Q: The target is the probable transcriptional regulatory protein pdtaR from Clostridia, possibly just one domain of it.

Target: MDNVLLVSKSEKSTDSLSGLLREISSPTIDIVRSGSEARRILLEKEYDFVFINTPLTDEFGDGLSIYVSENTHASVVLLVKAEIEEQAEAKTEDYGVFVLSKPLSKHLMFKSIKLLEATKRRLEGVRKENIKLQKKIEDIRTINRAKYVLMEYLSMSEPQSHRYLERQAMDQRITKVEVAKRILSTYEN

Starting minibinder: SESLTPADIAKLFRGLQANVRRLDRRLRREGIPDELREAAVARAFADGMEVLADVVEEWRREN

Backbone model:
Amino acid sequence: MDNVLLVSKSEKSTDSLSGLLREISSPTIDIVRSGSEARRILLEKEYDFVFINTPLTDEFGDGLSIYVSENTHASVVLLVKAEIEEQAEAKTEDYGVFVLSKPLSKHLMFKSIKLLEATKRRLEGVRKENIKLQKKIEDIRTINRAKYVLMEYLSMSEPQSHRYLERQAMDQRITKVEVAKRILSTYEN
Amino acid sequence: SESLTPADIAKLFRGLQANVRRLDRRLRREGIPDELREAAVARAFADGMEVLADVVEEWRREN
Repeated sequence: MDNVLLVSKSEKSTDSLSGLLREISSPTIDIVRSGSEARRILLEKEYDFVFINTPLTDEFGDGLSIYVSENTHASVVLLVKAEIEEQAEAKTEDYGVFVLSKPLSKHLMFKSIKLLEATKRRLEGVRKENIKLQKKIEDIRTINRAKYVLMEYLSMSEPQSHRYLERQAMDQRITKVEVAKRILSTYEN
Repeated sequence: SESLTPADIAKLFRGLQANVRRLDRRLRREGIPDELREAAVARAFADGMEVLADVVEEWRREN
């Protein structure tokens, strides 16, 4: 939890929540007091966490929580009075908004943040893995195109073209993909 | 520090479920292949359950 947006209308509750968050982690905290301000800053910055301390000056905050869930990668915590916790959960259920009732303990907040970080780590990890997979697919396509060129223009069999790419990569100390790109540059232009 | 109640533990579990559903929906929207998505969702749930297991154990020691 490195970058936090805290959406909270009162100075006293804002100071209390900021203090609590700094005891749990050492985040950079940006503070806004309304849903309108929050929506504007979210267009300019990315956050790891957004905490919404209801009610805000211009809206309750549950609508903002859904907006953040759908339009950002941030983990979203909606802080509500205990009396309406079930209603807030029901309204935000399909959006992955973490609803907590006030008053909060440090222990509950800490465990809540740990749970949310687990989900965030998996999102980041799977994106990185997908980028690697897409690159591998693209590289395979490039290599296959080069093999086709070697088979068509140099009368190689597929096994011969495969071994040729491997030998050239080894001899030149470059990747097979780079060898393939050079072949394509030579024969496809 | 204050110990968590059974109601707090139930709250953490509901929150984990909601966030795993959001993760699944987000990865579908981003076009992540099903195999990667399903693995990530399962791992996120397992990681969250480890946090919950720690909370339950702390509760047991205090009760």

A: All structures and outcomes here come from a prediction model, and real binding may differ.

Q: Binder R22 hydrogen-bonds to the backbone of target S69, T72 and A74, and binder E30 pairs with target R127. Following R22→M and E30→R, how does the design compare with the start?

A: It is predicted to bind worse. M22 keeps only packing on target Y95 and G96, while R30 bonds to H73 but puts positive charge beside R127. Either mutation could be responsible.

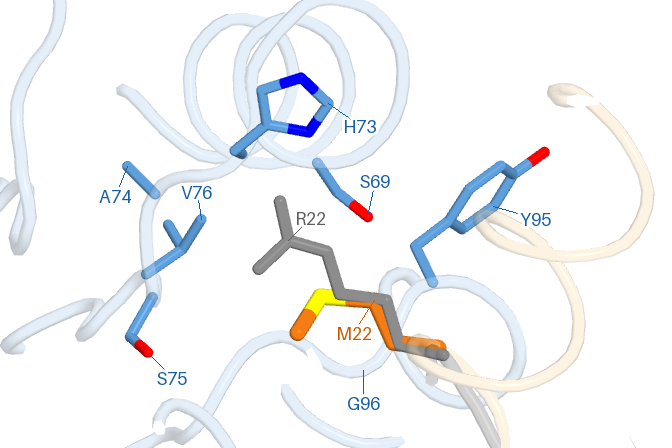
R22→M near target S69, Y95 and G96, with the old side chain gray, the new orange and target residues blue. Each close-up shows one of several predicted models, with close polar atoms joined by dashes; the discussion ignores those that don't recur across predictions.

Q: A18 grazes target E93 and G96, P33 grazes N130 and L133, and W59 has no steady partner. Do A18→L, P33→E and W59→D undermine the starting interface?

A: No, they build on it in the prediction, and all three carry forward. The pose shifts: L18 packs on target E93, G96 and F98, E33 pairs with R141, and D59 engages H107 and K111. Added packing and complementary charges probably help, though no mutation earns sole credit.

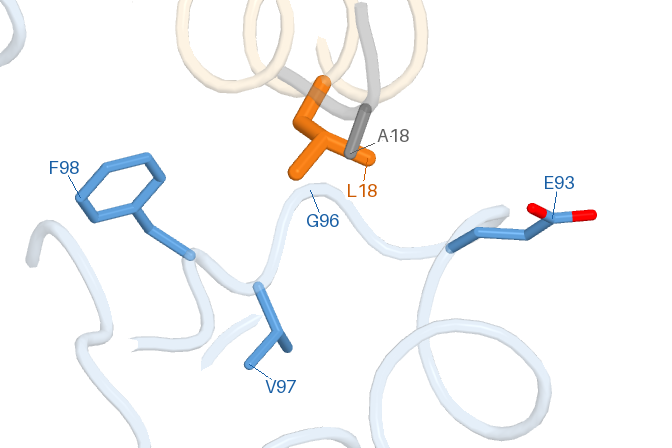
A18→L near target E93, G96 and F98.

Q: E2 touches target H107, and E62 pairs with K111. Does the E2→M, E62→L variant bind more tightly than the best design so far?

A: No, less tightly, the model predicts. M2 keeps a backbone bond to target H107 but loses its packing, and L62 finds no partner. Greasy side chains may suit these polar surroundings poorly.

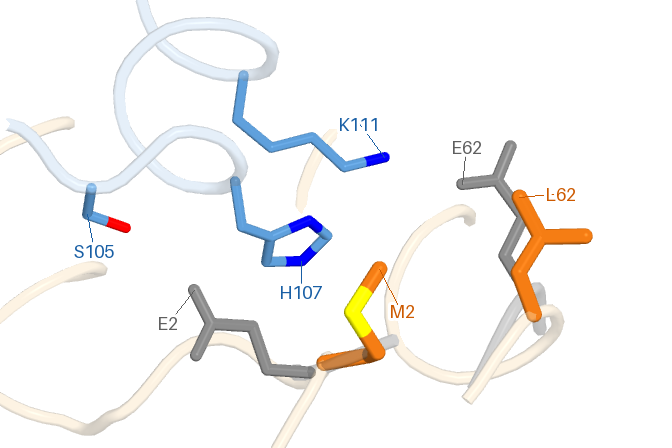
E2→M and E62→L near target H107 and K111.

Q: D8 rests on target L108, while R25 pairs with E70 and packs on Y95. Do D8→T and R25→N damage the interface?

A: No, predicted binding likely holds, though neither is kept. T8 only brushes target L108, and N25 bonds to the backbone of D94, perhaps offsetting the lost salt bridge.

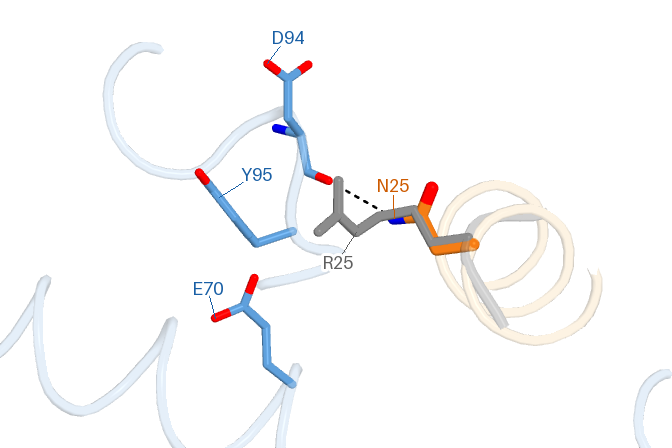
R25→N near target E70, D94 and Y95.

Q: L23 packs on target L123 and R127, and R26 contacts H73, E124 and R127. How does the binder compare after L23→F and R26→A?

A: It is predicted to bind comparably, so the best design so far stands. F23's larger ring also reaches target V126, while A26 loses contact. A gain and a loss may cancel.

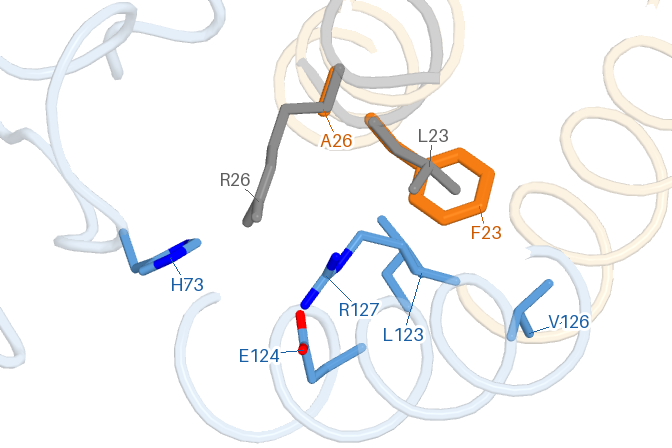
L23→F and R26→A near target H73, L123 and V126.

Q: L16 skims target L115 and T119, I32 packs on I131 and Q134, and D47 pairs with R122. Do L16→R, I32→K and D47→Q undermine the interface?

A: Yes, in the prediction, and they are dropped. K32 gains a salt bridge to target E138, but Q47 merely packs on R122, and R16 brings a charge near hydrophobic L115, a plausible cost.

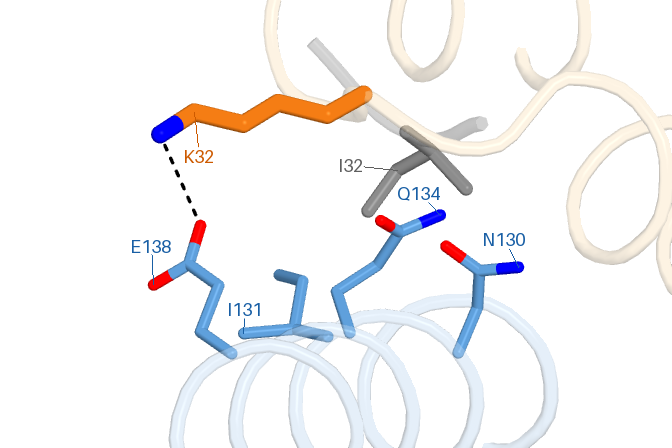
I32→K near target Q134 and E138.

Q: E2 still touches target H107, and E62 pairs with K111. Does the E2→K, E62→D variant bind more tightly?

A: No, modelled binding is about as tight, and neither is adopted. K2 hardly reaches target H107 and the shorter D62 loses its partner. Both contacts seem dispensable, so losing them cannot alone explain the earlier E2→M, E62→L result.

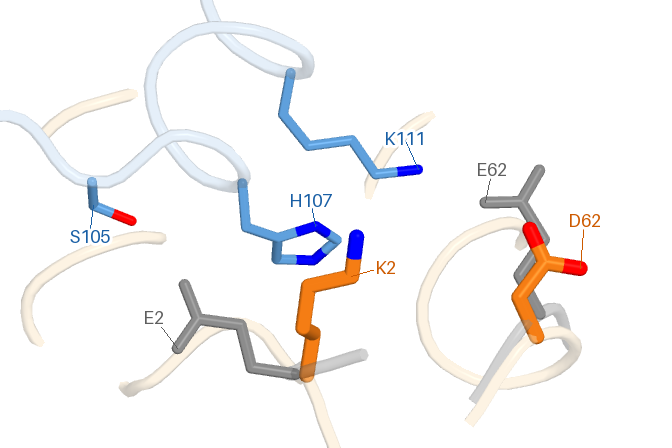
E2→K and E62→D near target H107 and K111.

Q: E30 pairs with target R127, while R43 packs on V126 and pairs with E129. Do E30→D and R43→L damage the interface?

A: Yes, predicted binding likely suffers. D30 keeps its salt bridge, but L43 loses both target partners. That points toward position 43, without isolating it.

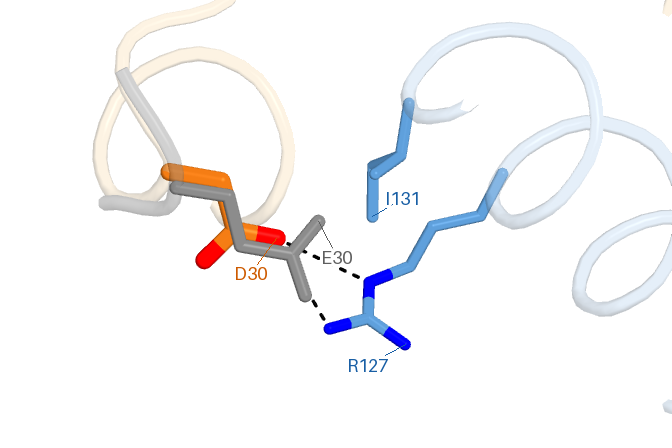
E30→D near target R127 and I131.

Q: R25 contacts target E70 and Y95, and D59 engages H107 and K111. How does the binder fare with R25→I and D59→L?

A: It is predicted to bind far worse. The pose shifts, I25 only grazes target D94, and L59 has no steady contact. Since an earlier round tolerates losing R25's salt bridge, D59 is the stronger suspect.

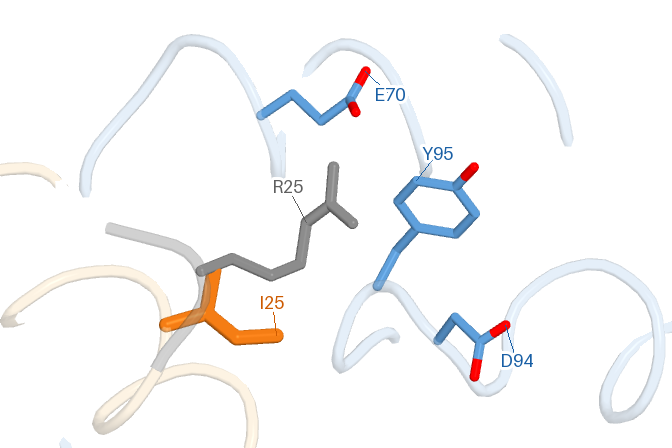
R25→I near target E70, D94 and Y95.

Q: V20 brushes target L123, R26 contacts H73, E124 and R127, and E62 pairs with K111. Do V20→I, R26→T and E62→W undermine the interface?

A: Yes, the model says they do. I20 and T26 make only glancing contacts, and W62 none that last. Binder D59 also loses its salt bridge to target K111, so the cost may be partly indirect.

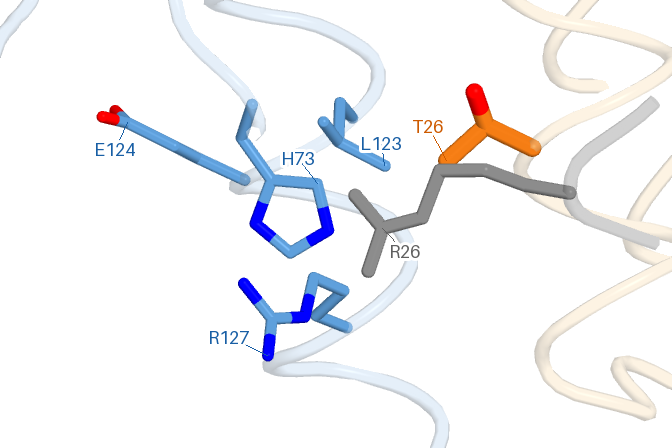
R26→T near target H73, L123 and E124.

Q: E2 touches target H107, while K11 pairs with E85 and E89, bonds to V99 and packs on F98 and L100. Does the E2→Q, K11→M variant bind more tightly?

A: No, it is predicted to bind about as tightly, and is set aside. Q2 keeps the backbone bond, and M11 keeps the packing on target F98 and L100, suggesting that lysine's long hydrocarbon stretch matters more here than its charge.

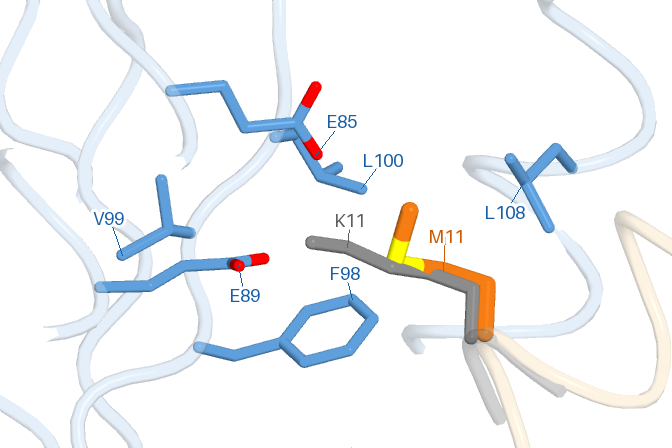
K11→M near target E85, E89, F98 and L100.

Q: V55 packs on target K111 and L115, and E58 pairs with K114. Do V55→Q and E58→Y damage the interface?

A: Yes, predicted binding suffers greatly, and the pose shifts. Q55 bonds to target H107 but leaves L115, and Y58 has no steady partner. Losing a hydrophobic contact and a charge pair together may unseat the binder's second helix.

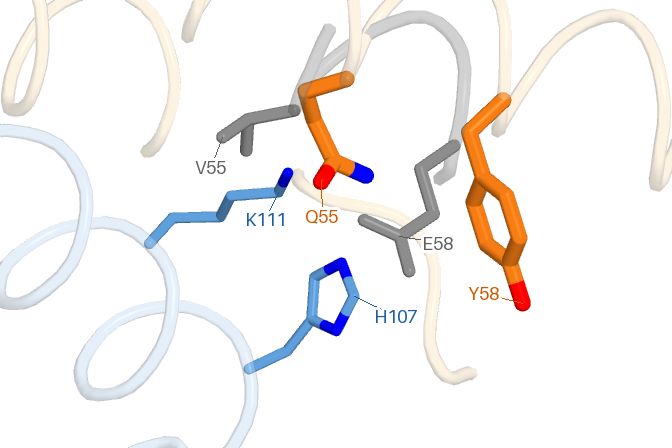
V55→Q and E58→Y near target H107 and K111, with the old binder laid onto the new pose.

Q: R29 bonds to the backbone of target E70, and R43 contacts V126 and E129. How does the binder compare following R29→Y and R43→W?

A: It is predicted to bind worse. Neither ring settles on the target. Arginine's flexible reach and charge probably suit these acidic spots better, consistent with the R43→L round.

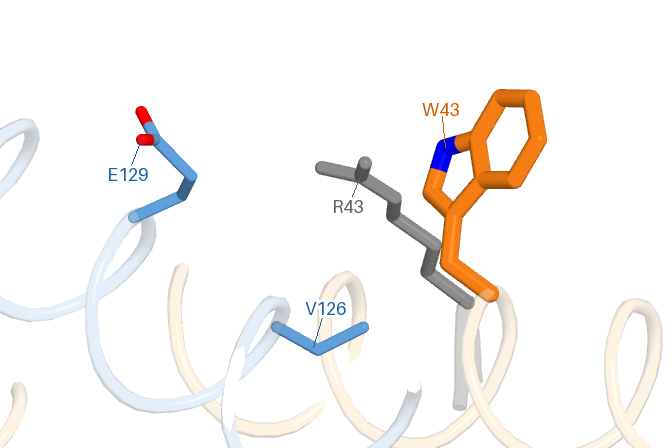
R43→W near target V126 and E129.

Q: L36 contacts target N130, L133, Q134 and I137, and A44 packs on L123. Do L36→Y and A44→W undermine the interface?

A: Yes, severely in the prediction. Y36 keeps only target L133 and I137. W44 touches T119, R122, L123 and V126, but binder R43 loses its partners, so the extra bulk may crowd the helix.

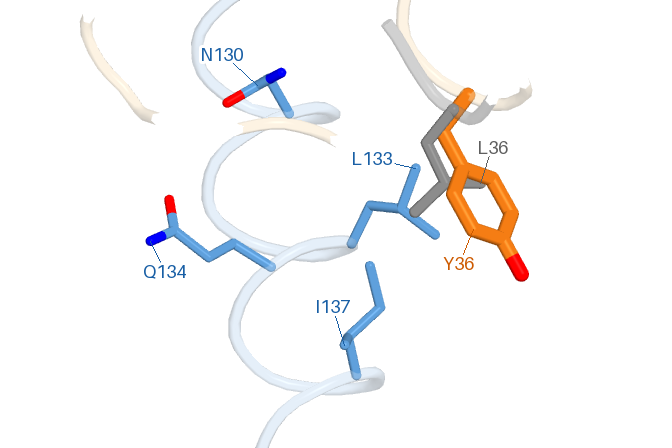
L36→Y near target L133, Q134 and I137.

Q: L23 packs on target L123 and R127, and I32 on I131 and Q134. Does the L23→F, I32→S variant bind more tightly?

A: Yes, the model predicts so, and both carry forward. F23 again adds target V126, and S32, in the loop between the helices, hydrogen-bonds to N130. F23 gives no net gain alongside R26→A, so the benefit may depend on S32 or on keeping R26.

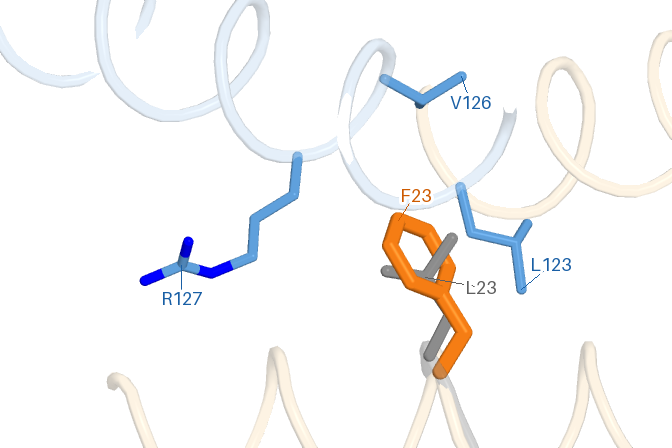
L23→F near target L123, V126 and R127.

Q: N19 hydrogen-bonds to target T119, and D47 now only packs on R122. Do N19→A and D47→L damage the interface?

A: No, predicted binding likely benefits, and both are kept. A19 skims target T119 and L123, and L47 packs on R122. These contacts explain little, though shedding polar groups near a hydrophobic face may help.

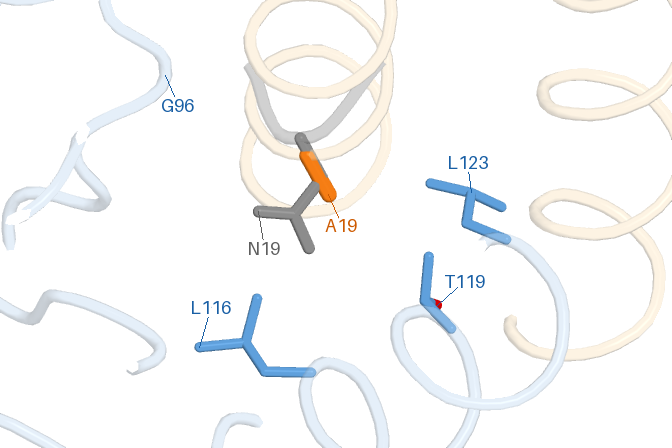
N19→A near target L116, T119 and L123.

Q: R25 still contacts target E70 and Y95, and D59 engages H107 and K111. After R25→Y and D59→Y, how does the binder compare with the best design so far?

A: It is predicted to bind worse. Y25 has no steady contact, and Y59 only packs on target K111. As with the earlier isoleucine and leucine, lost polar pairings are a likely cause.

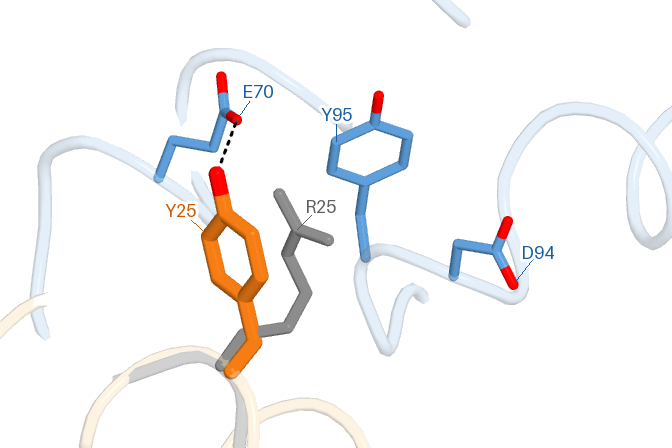
R25→Y near target E70, D94 and Y95.

Q: L12 packs on target L108, K111, S112 and L115, F23 on L123, V126 and R127, and A40 on N130. Do L12→I, F23→H and A40→M undermine the interface?

A: Yes, predicted binding falls sharply. I12 retains only target L108 and L115, H23 only L123, and M40 still touches N130. Thinner hydrophobic packing is a plausible cause.

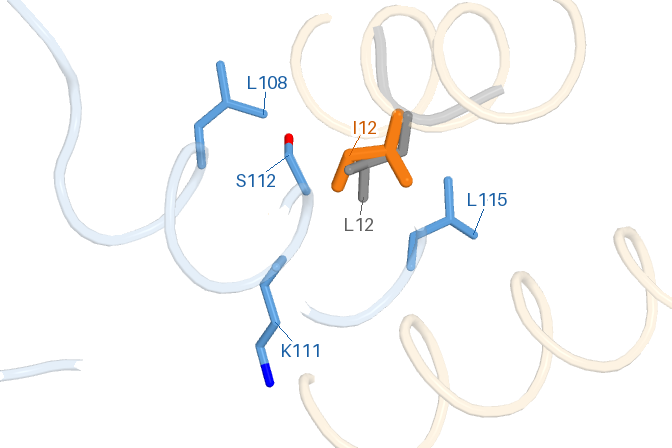
L12→I near target L108, K111, S112 and L115.

Q: Which design is best overall?

A: The one carrying A18→L, N19→A, L23→F, I32→S, P33→E, D47→L and W59→D. It is predicted to bind far better than the start, with a confidently modelled interface.

Its sequence: SESLTPADIAKLFRGLQLAVRRFDRRLRREGSEDELREAAVARAFALGMEVLADVVEEDRREN

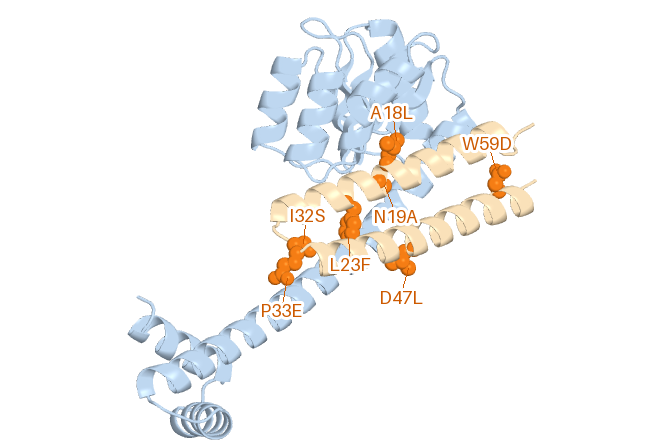
The final complex, with the target pale blue, the binder pale orange and side chains that differ from the start as orange spheres.

Q: What does this target want from a binder?

A: The predictions favor hydrophobic packing along the target helix from L108 to I137, supplied by binder L12, F23, L36 and V55, with L18 against target F98. They favor small side chains at binder positions 19, 32, 40 and 44, and leucine at 47.

Around that core, they favor binder R22 for backbone hydrogen bonds, R43 facing target E129, and acids at 30, 33, 58 and 59 facing target R127, R141, K114 and K111. Binder positions 2, 8 and 11 look more forgiving.

They disfavor swapping charged side chains for greasy or aromatic ones at binder 25, 43, 58 and 59, adding bulk at 36 and 44, and making 23 or 55 polar. Because every round combines mutations, each preference remains an inference.